# Designing a minibinder against a clostridial UPF0102 protein

How can a small helical protein cover nonpolar side chains while also satisfying the charges and backbone groups around them? Burying hydrocarbon is generally favorable, but a polar group that loses its water needs a new partner. The site considered here, on UPF0102 protein GXW96_12155 from Clostridia, poses this problem across helix, strand and loop. All structures and binding outcomes below are computational estimates, and none has been measured.

The target sequence, possibly one domain of the protein: MNTRIKGNRGEDIAARYIEQNGGVILARNHCVRGGEVDIIFRQGGDIVFCEVKTRSNQRFGTGAEAVTPAKRKRICRAALDYAYRNKIVDERMRFDIIEIMGGKISHIKNAFEFIAPDGE

The starting binder, 89 residues long: DSFDELRRRLIELVRKYDPKSKKFREELRKILESLGRRTPRDFFTSLELSLRVAARLAGAEEEIEEVIKRFREFRERYEKAGYSEEELR

A model of the two together, with the target as the first chain:
Amino acid sequence: MNTRIKGNRGEDIAARYIEQNGGVILARNHCVRGGEVDIIFRQGGDIVFCEVKTRSNQRFGTGAEAVTPAKRKRICRAALDYAYRNKIVDERMRFDIIEIMGGKISHIKNAFEFIAPDGE
Amino acid sequence: DSFDELRRRLIELVRKYDPKSKKFREELRKILESLGRRTPRDFFTSLELSLRVAARLAGAEEEIEEVIKRFREFRERYEKAGYSEEELR
Repeated sequence: MNTRIKGNRGEDIAARYIEQNGGVILARNHCVRGGEVDIIFRQGGDIVFCEVKTRSNQRFGTGAEAVTPAKRKRICRAALDYAYRNKIVDERMRFDIIEIMGGKISHIKNAFEFIAPDGE
Repeated sequence: DSFDELRRRLIELVRKYDPKSKKFREELRKILESLGRRTPRDFFTSLELSLRVAARLAGAEEEIEEVIKRFREFRERYEKAGYSEEELR
């Protein structure tokens, strides 16, 4: 099975979970040079930049292991671009992680803080 | 006292005052005290993103870097004093 296909299924599962829990999907797979965010959604007045991680085996580690500092910078670069393009200056914003393992969903809210993306 | 109100006060504070001034520091302290022991992580994420977007829209990116640096310095002292909420595992 192609890993891209599994990744798409995980994102679809996460998107449905978000919608079932009162979230509204704003964008999926927002990509810029040097950055990407899997799902961007609104929930409870917040704009949430969400990374989706799919695991097929026993989980090892926590949210910190799932999203490295380098990956956080890439997510933050994409988040800043999205906010800029949409002129978002009066909204609450946060970073979440949704982990999917064996059909179980773990939604880690406020998983990490904004990290200014250093140079190009 | 809402999160939106506090963020708007910070944006206006940045527009109106020199970050090195006593007035800026007093107003910043008041905003942080109003935050209390709530989740500071999402507040600071929202603040830094909002300030950077606003600065880019206004062509003031160099000015905002000094403001953000002061926020981070103040926050570090604030957290060392044990003021922030415990979001640690």

Substitutions always refer to the binder. Each variant is made from, and compared with, the best design so far, called the parent.

## The polar edge around target R92 and M93

The first variant combines S46F, A54L and R72G, and is predicted to impair binding severely. In the parent, S46 on helix 3 lies against target R92 and hydrogen bonds to the backbone of target M93, while binder A54 and R72 only graze the target. The variant cannot be placed reliably. Phenylalanine removes a hydroxyl and adds bulk, a plausible cause, but the three changes cannot be separated.

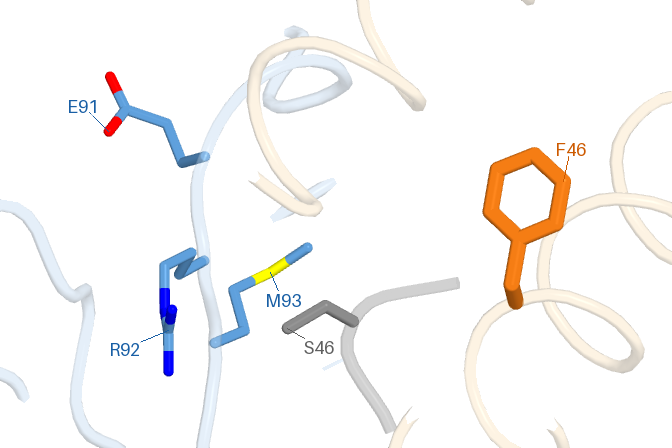
S46F near target E91, R92 and M93, with the variant laid onto the parent's pose; the old side chain is gray, the new one orange and target residues blue. These views use one predicted model apiece and draw its polar contacts as dashes; the text goes by what most predictions agree on, which may be fewer bonds.

D42N, in the loop before helix 3, is predicted to improve binding. The aspartate forms a salt bridge with target R92, whereas the asparagine hydrogen bonds to the backbone of target M93 and rests against M93 and R94. Unlike a carboxylate, an amide can donate hydrogen bonds, which may suit this strand better. This variant becomes the parent.

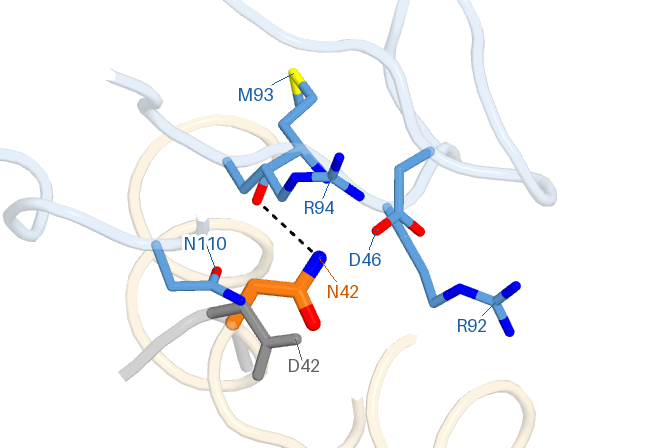
D42N beside target D46, R92, M93, R94 and N110.

R56E, on helix 3, is computed to be unfavorable. Both side chains lie against target Y84, so the contacts do not explain the loss. Perhaps the long, positive arginine suits the aromatic ring better than a carboxylate does.

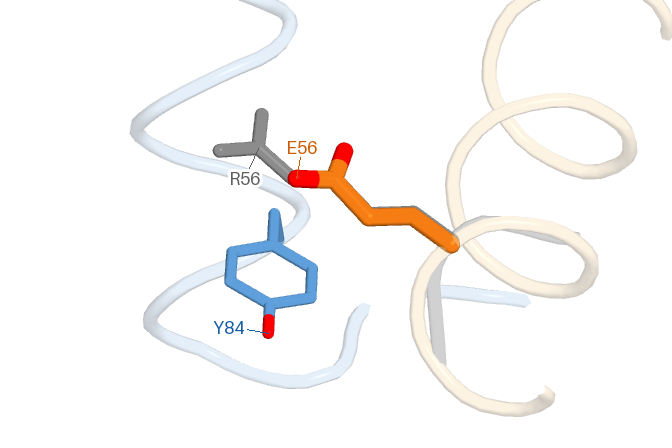
R56E next to target Y84.

Together, R7E, R8E and N42S are computed to be strongly unfavorable. Both arginines, on helix 1, form salt bridges with target D90. After the charge reversals, E7 touches target R92 and E8 has no stable partner, while S42 lacks the asparagine's backbone hydrogen bond. Lost charge complementarity and the shorter loop residue may both contribute.

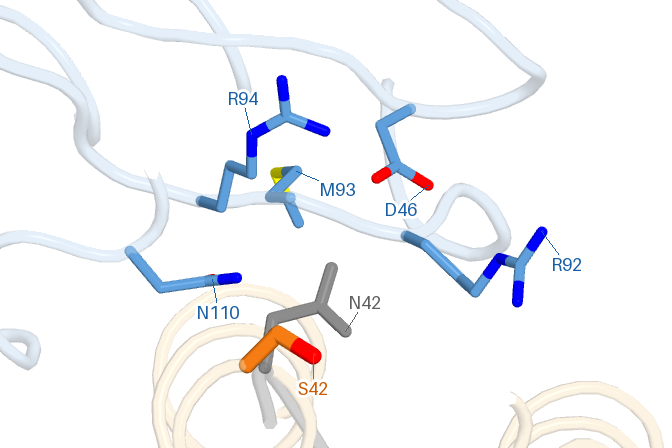
N42S among target D46, R92, M93, R94 and N110.

## Helix 3 and the nonpolar patch

For L49W, the prediction is sharply impaired binding. Binder L49 sits among target L80, M93, F95 and F114. Tryptophan reaches target F49, A79 and A83 as well, but leaves F95, and binder N42 loses its hold on target M93. The large ring probably finds room at the expense of neighboring interactions.

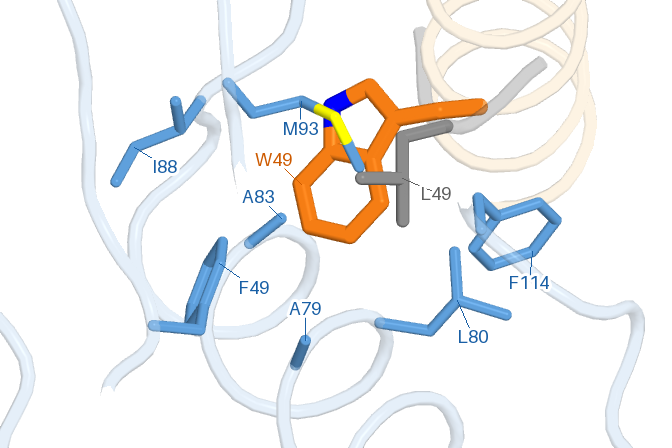
L49W surrounded by target F49, A79, L80, A83, I88, M93 and F114.

The combination of I11L, E48R and R89H is also predicted to impair binding greatly. Binder position 11 loses its faint contact with target V89. Binder R48 stays against target F114 and bonds to its backbone, and the backbone of binder H89 bonds to target K109. However, the N42 hydrogen bond disappears and binder E85 approaches the like charge of target E113. New hydrogen bonds alone do not guarantee a gain.

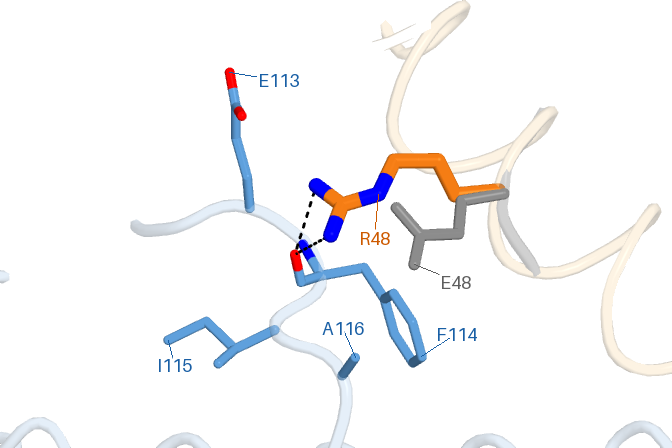
E48R near target E113, F114, I115 and A116.

L49I, L57A and Y78R are jointly computed to be favorable. Isoleucine keeps target M93 and F114 but leaves L80 and F95, alanine gives up target Y84, and position 78 has no lasting target contact in either form. Binder I11 now meets target V89 and D90, and binder R41 bonds to the backbone of target N110, although N42 and S50 lose their backbone bonds. The branched isoleucine may seat the helix differently, but no single change can take the credit. All three carry forward in the new parent.

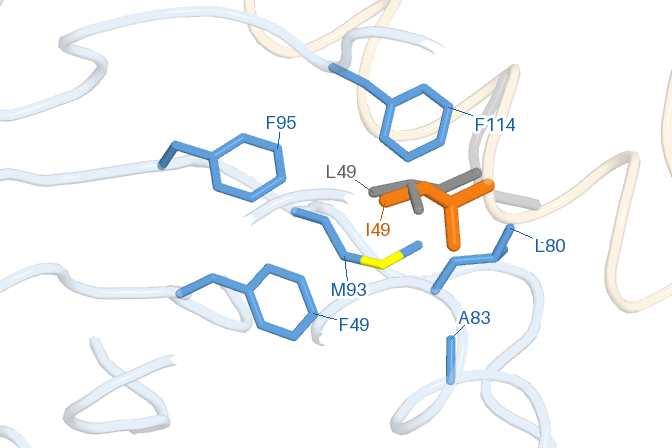
L49I with target F49, L80, A83, M93, F95 and F114.

A variant with E48A, I49L and V53A is computed to be highly unfavorable. Binder A48 still touches target F114, and the restored leucine spreads across more of the patch. Binder V53 had contacted target A83, Y84, K87, I88 and V89, of which alanine keeps only A83 and Y84. Binder R41 also loses its backbone bonds. Underfilling position 53 is one possible cause.

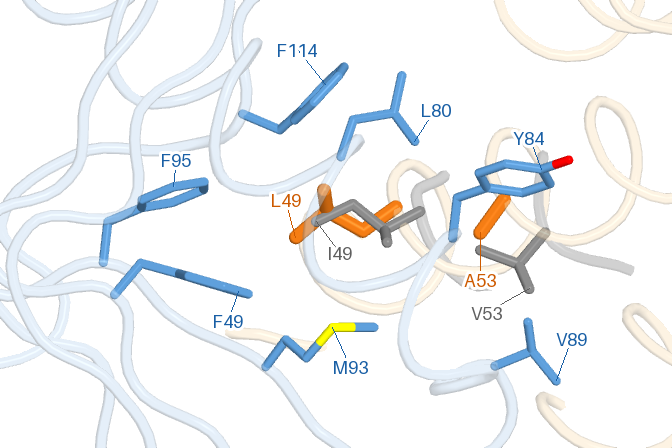
I49L and V53A facing target F49, L80, Y84, V89, M93, F95 and F114.

On its own, V53F is predicted to impair binding drastically. Valine nestles where the target helix bearing A83 and Y84 turns into a loop, and with phenylalanine no dependable complex emerges. This niche is probably too small for an aromatic ring.

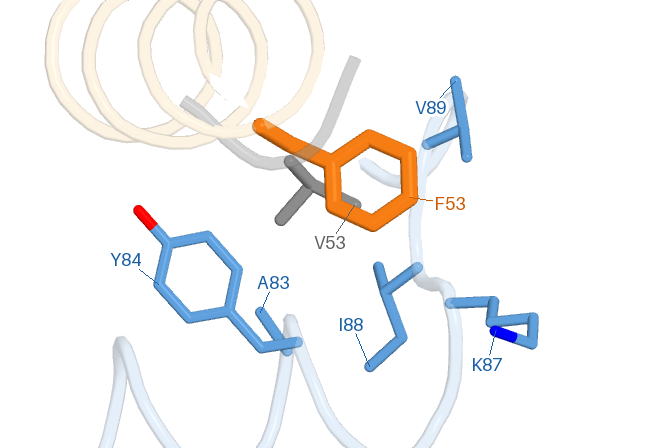
V53F at target A83, Y84, K87, I88 and V89.

## The binder's loops and the flank of helix 3

Combining R41H, N42F and V53Y is computed to be very unfavorable. In the parent, R41 bonds to the backbone of target N110 and A111, while N42 only brushes the target. The variant's binding mode is uncertain. A ring at position 53 could be enough to explain this, given V53F, so little can be concluded about the loop substitutions.

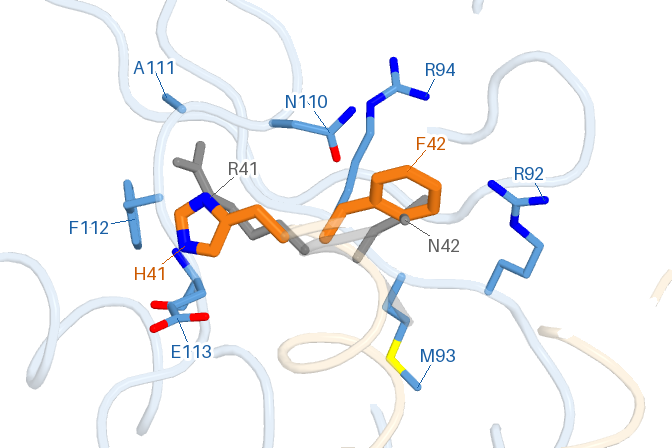
R41H and N42F near target R92, M93, R94, N110, A111, F112 and E113.

R29E, I49L and S50A together are predicted to impair binding markedly. Position 29, on helix 2, remains away from the target. Leucine regains target L80 and F95, and alanine settles against target V89, which the serine only skimmed. The binder shifts, loosening I11 from target D90 and R41 from target A111 and F112. Either helix 3 substitution could be behind the movement.

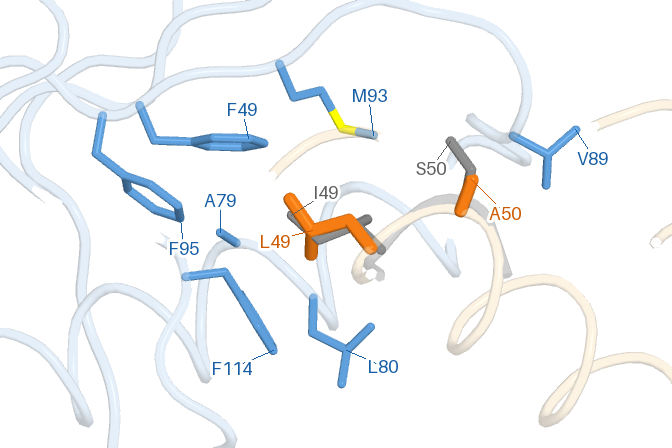
I49L and S50A with target F49, A79, L80, V89, M93, F95 and F114.

The set I11Y, S46M and R56F is computed to be unfavorable. Binder Y11 keeps target D90 but loses V89, and binder F56 lies against target Y84 as arginine did. Methionine trades the serine's bond to the target M93 backbone for contact with target D90, E91 and R92. The salt bridges of binder D4 and R7 also vanish, suggesting that added bulk compensates poorly for lost polar pairing.

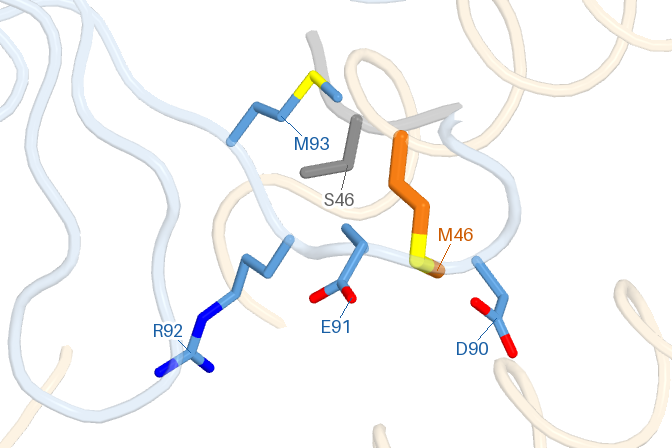
S46M beside target D90, E91, R92 and M93.

Y83M is predicted to leave binding essentially unchanged. Neither side chain at this binder loop position makes lasting contact with the target, which fits the neutral result. The parent keeps its tyrosine.

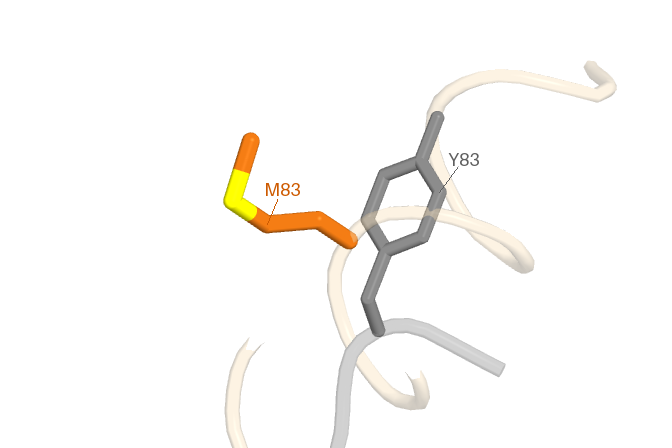
Y83M, with the old binder laid onto the new pose and no target residue close enough to draw.

By itself, S46Y is computed to be strongly unfavorable. Tyrosine lies against target R92 and M93 but does not reproduce the serine's backbone hydrogen bond. Binder R7 loses its salt bridge, and R41 its backbone bonds. Along with the phenylalanine and methionine variants, this suggests that position 46 needs a small side chain holding a hydroxyl close to the helix.

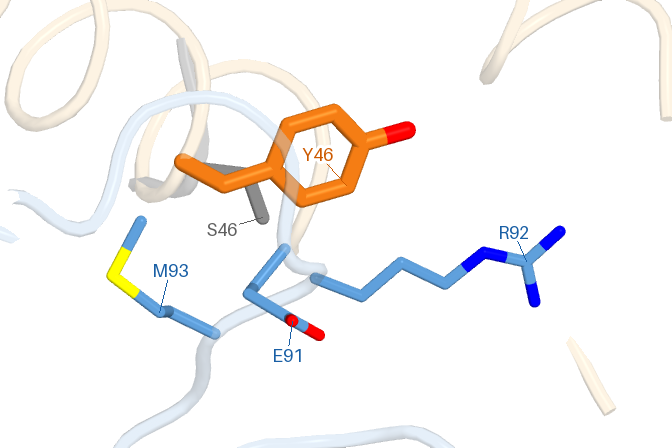
S46Y against target E91, R92 and M93.

## Contacts around target F114, E113 and D90

T45A, E48I and R52Y, all on helix 3, are together predicted to impair binding. Binder T45 touches target M93, F95 and F114 and bonds to the F114 backbone, whereas alanine retains only F95. Binder I48 stays on target F114, and Y52 adds target F114 and A116 to the arginine's L80 and Y84. The extra nonpolar contact may fail to repay the lost threonine interactions.

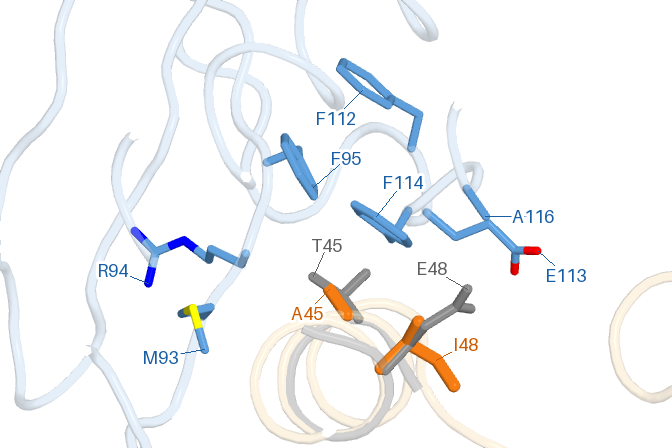
T45A and E48I near target M93, R94, F95, F112, E113, F114 and A116.

R75G, on helix 4, is computed to be unfavorable. The arginine forms a salt bridge with target E113, and glycine offers no replacement. Glycine also tends to destabilize helices, so the cost may be both electrostatic and structural.

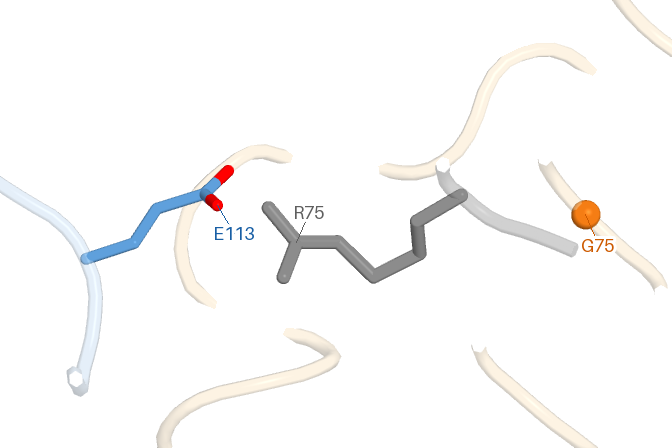
R75G opposite target E113.

With T45K, R52Y and R75N, the model predicts greatly impaired binding. Lysine abandons the threonine's nonpolar contacts and backbone bond, touching target E113 instead. Binder Y52 exchanges target Y84 for F114 and A116, and N75 loses the salt bridge. The binder moves, and R7 no longer pairs with target D90. The result is consistent with useful roles for T45 and R75, though it isolates neither.

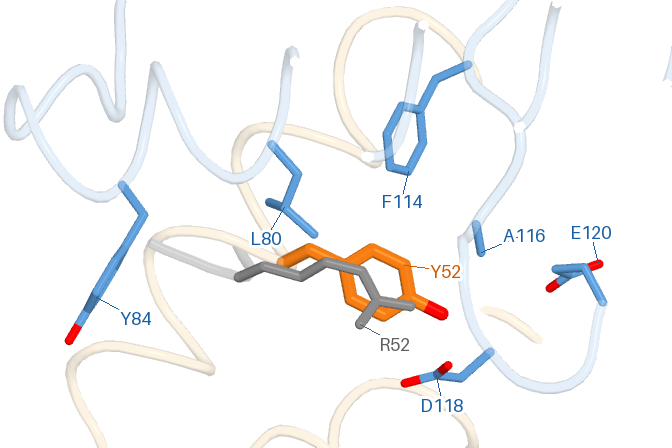
R52Y with target L80, Y84, F114, A116, D118 and E120.

Shortening an acidic side chain with E48D is predicted to improve binding. Both residues lie against target F114, and the differences appear elsewhere. Binder N42 regains its bond to the target M93 backbone, S46 meets target R92, and I49 reaches target F95, while R41 releases target A111, F112 and E113. Aspartate may let helix 3 settle more snugly, although size alone is a doubtful explanation, since the variant containing A48 fares poorly. The substitution joins the parent.

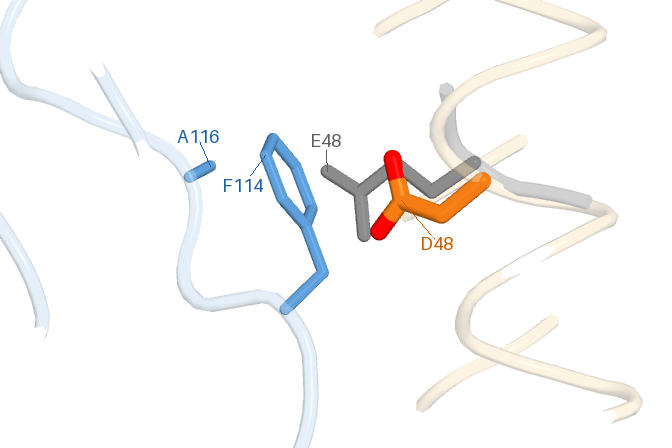
E48D beside target F114 and A116.

S50A is computed to be highly unfavorable. In this parent, S50 hydrogen bonds to the backbone of target D90, whereas alanine merely rests against target V89. The contacts just gained by binder N42, S46 and I49 disappear, and R41 recovers its earlier ones. A single hydroxyl thus appears to help position the whole helix.

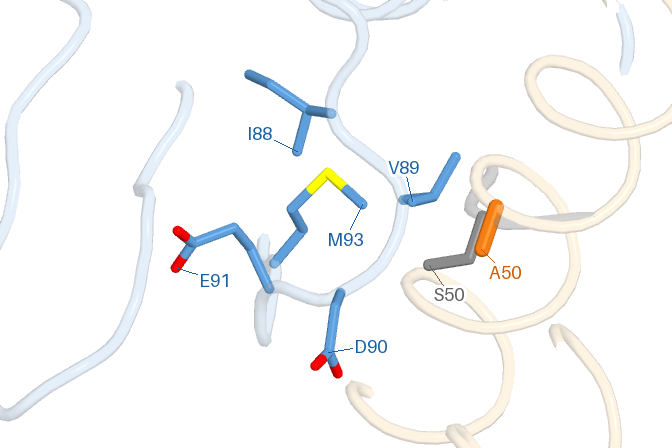
S50A near target I88, V89, D90, E91 and M93.

## The interface as a whole

The best design carries D42N, E48D, L49I, L57A and Y78R, and is predicted to bind far better than the starting binder, with a confidently modelled interface.

Its sequence: DSFDELRRRLIELVRKYDPKSKKFREELRKILESLGRRTPRNFFTSLDISLRVAARAAGAEEEIEEVIKRFREFRERREKAGYSEEELR

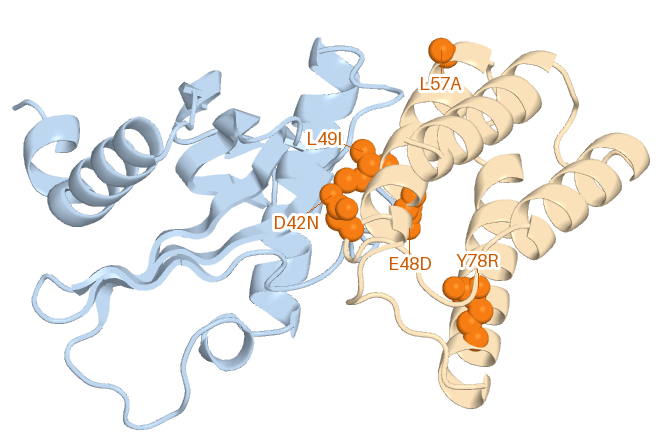
The final complex, with the target pale blue, the binder pale orange and the side chains that differ from the start shown as orange spheres.

The predictions favor a helix that presents modest aliphatic side chains to the nonpolar patch. Binder I49 covers target M93, F95 and F114, and V53 fits against target A83, Y84 and K87. Isoleucine's advantage over leucine is suggested only by combined substitutions. Binder D48, preferred to glutamate, borders the patch, as do R52 and R56, which lie against target L80 and Y84 respectively.

Around this core, the models favor small polar side chains that pair with the target backbone: binder N42 and S46 with target M93, T45 with target F114, and S50 with target D90. Farther out, they favor complementary charges, with binder R7 and R8 facing target D90, D4 facing target R92, and R75 facing target E113.

The changes to avoid, according to these predictions, are large rings at binder positions 46, 49 and 53, removal of the S50 hydroxyl, glutamate at 56, and loss of the salt-bridging arginines. At this site, a close fit with well-placed polar groups is expected to serve binding better than added bulk.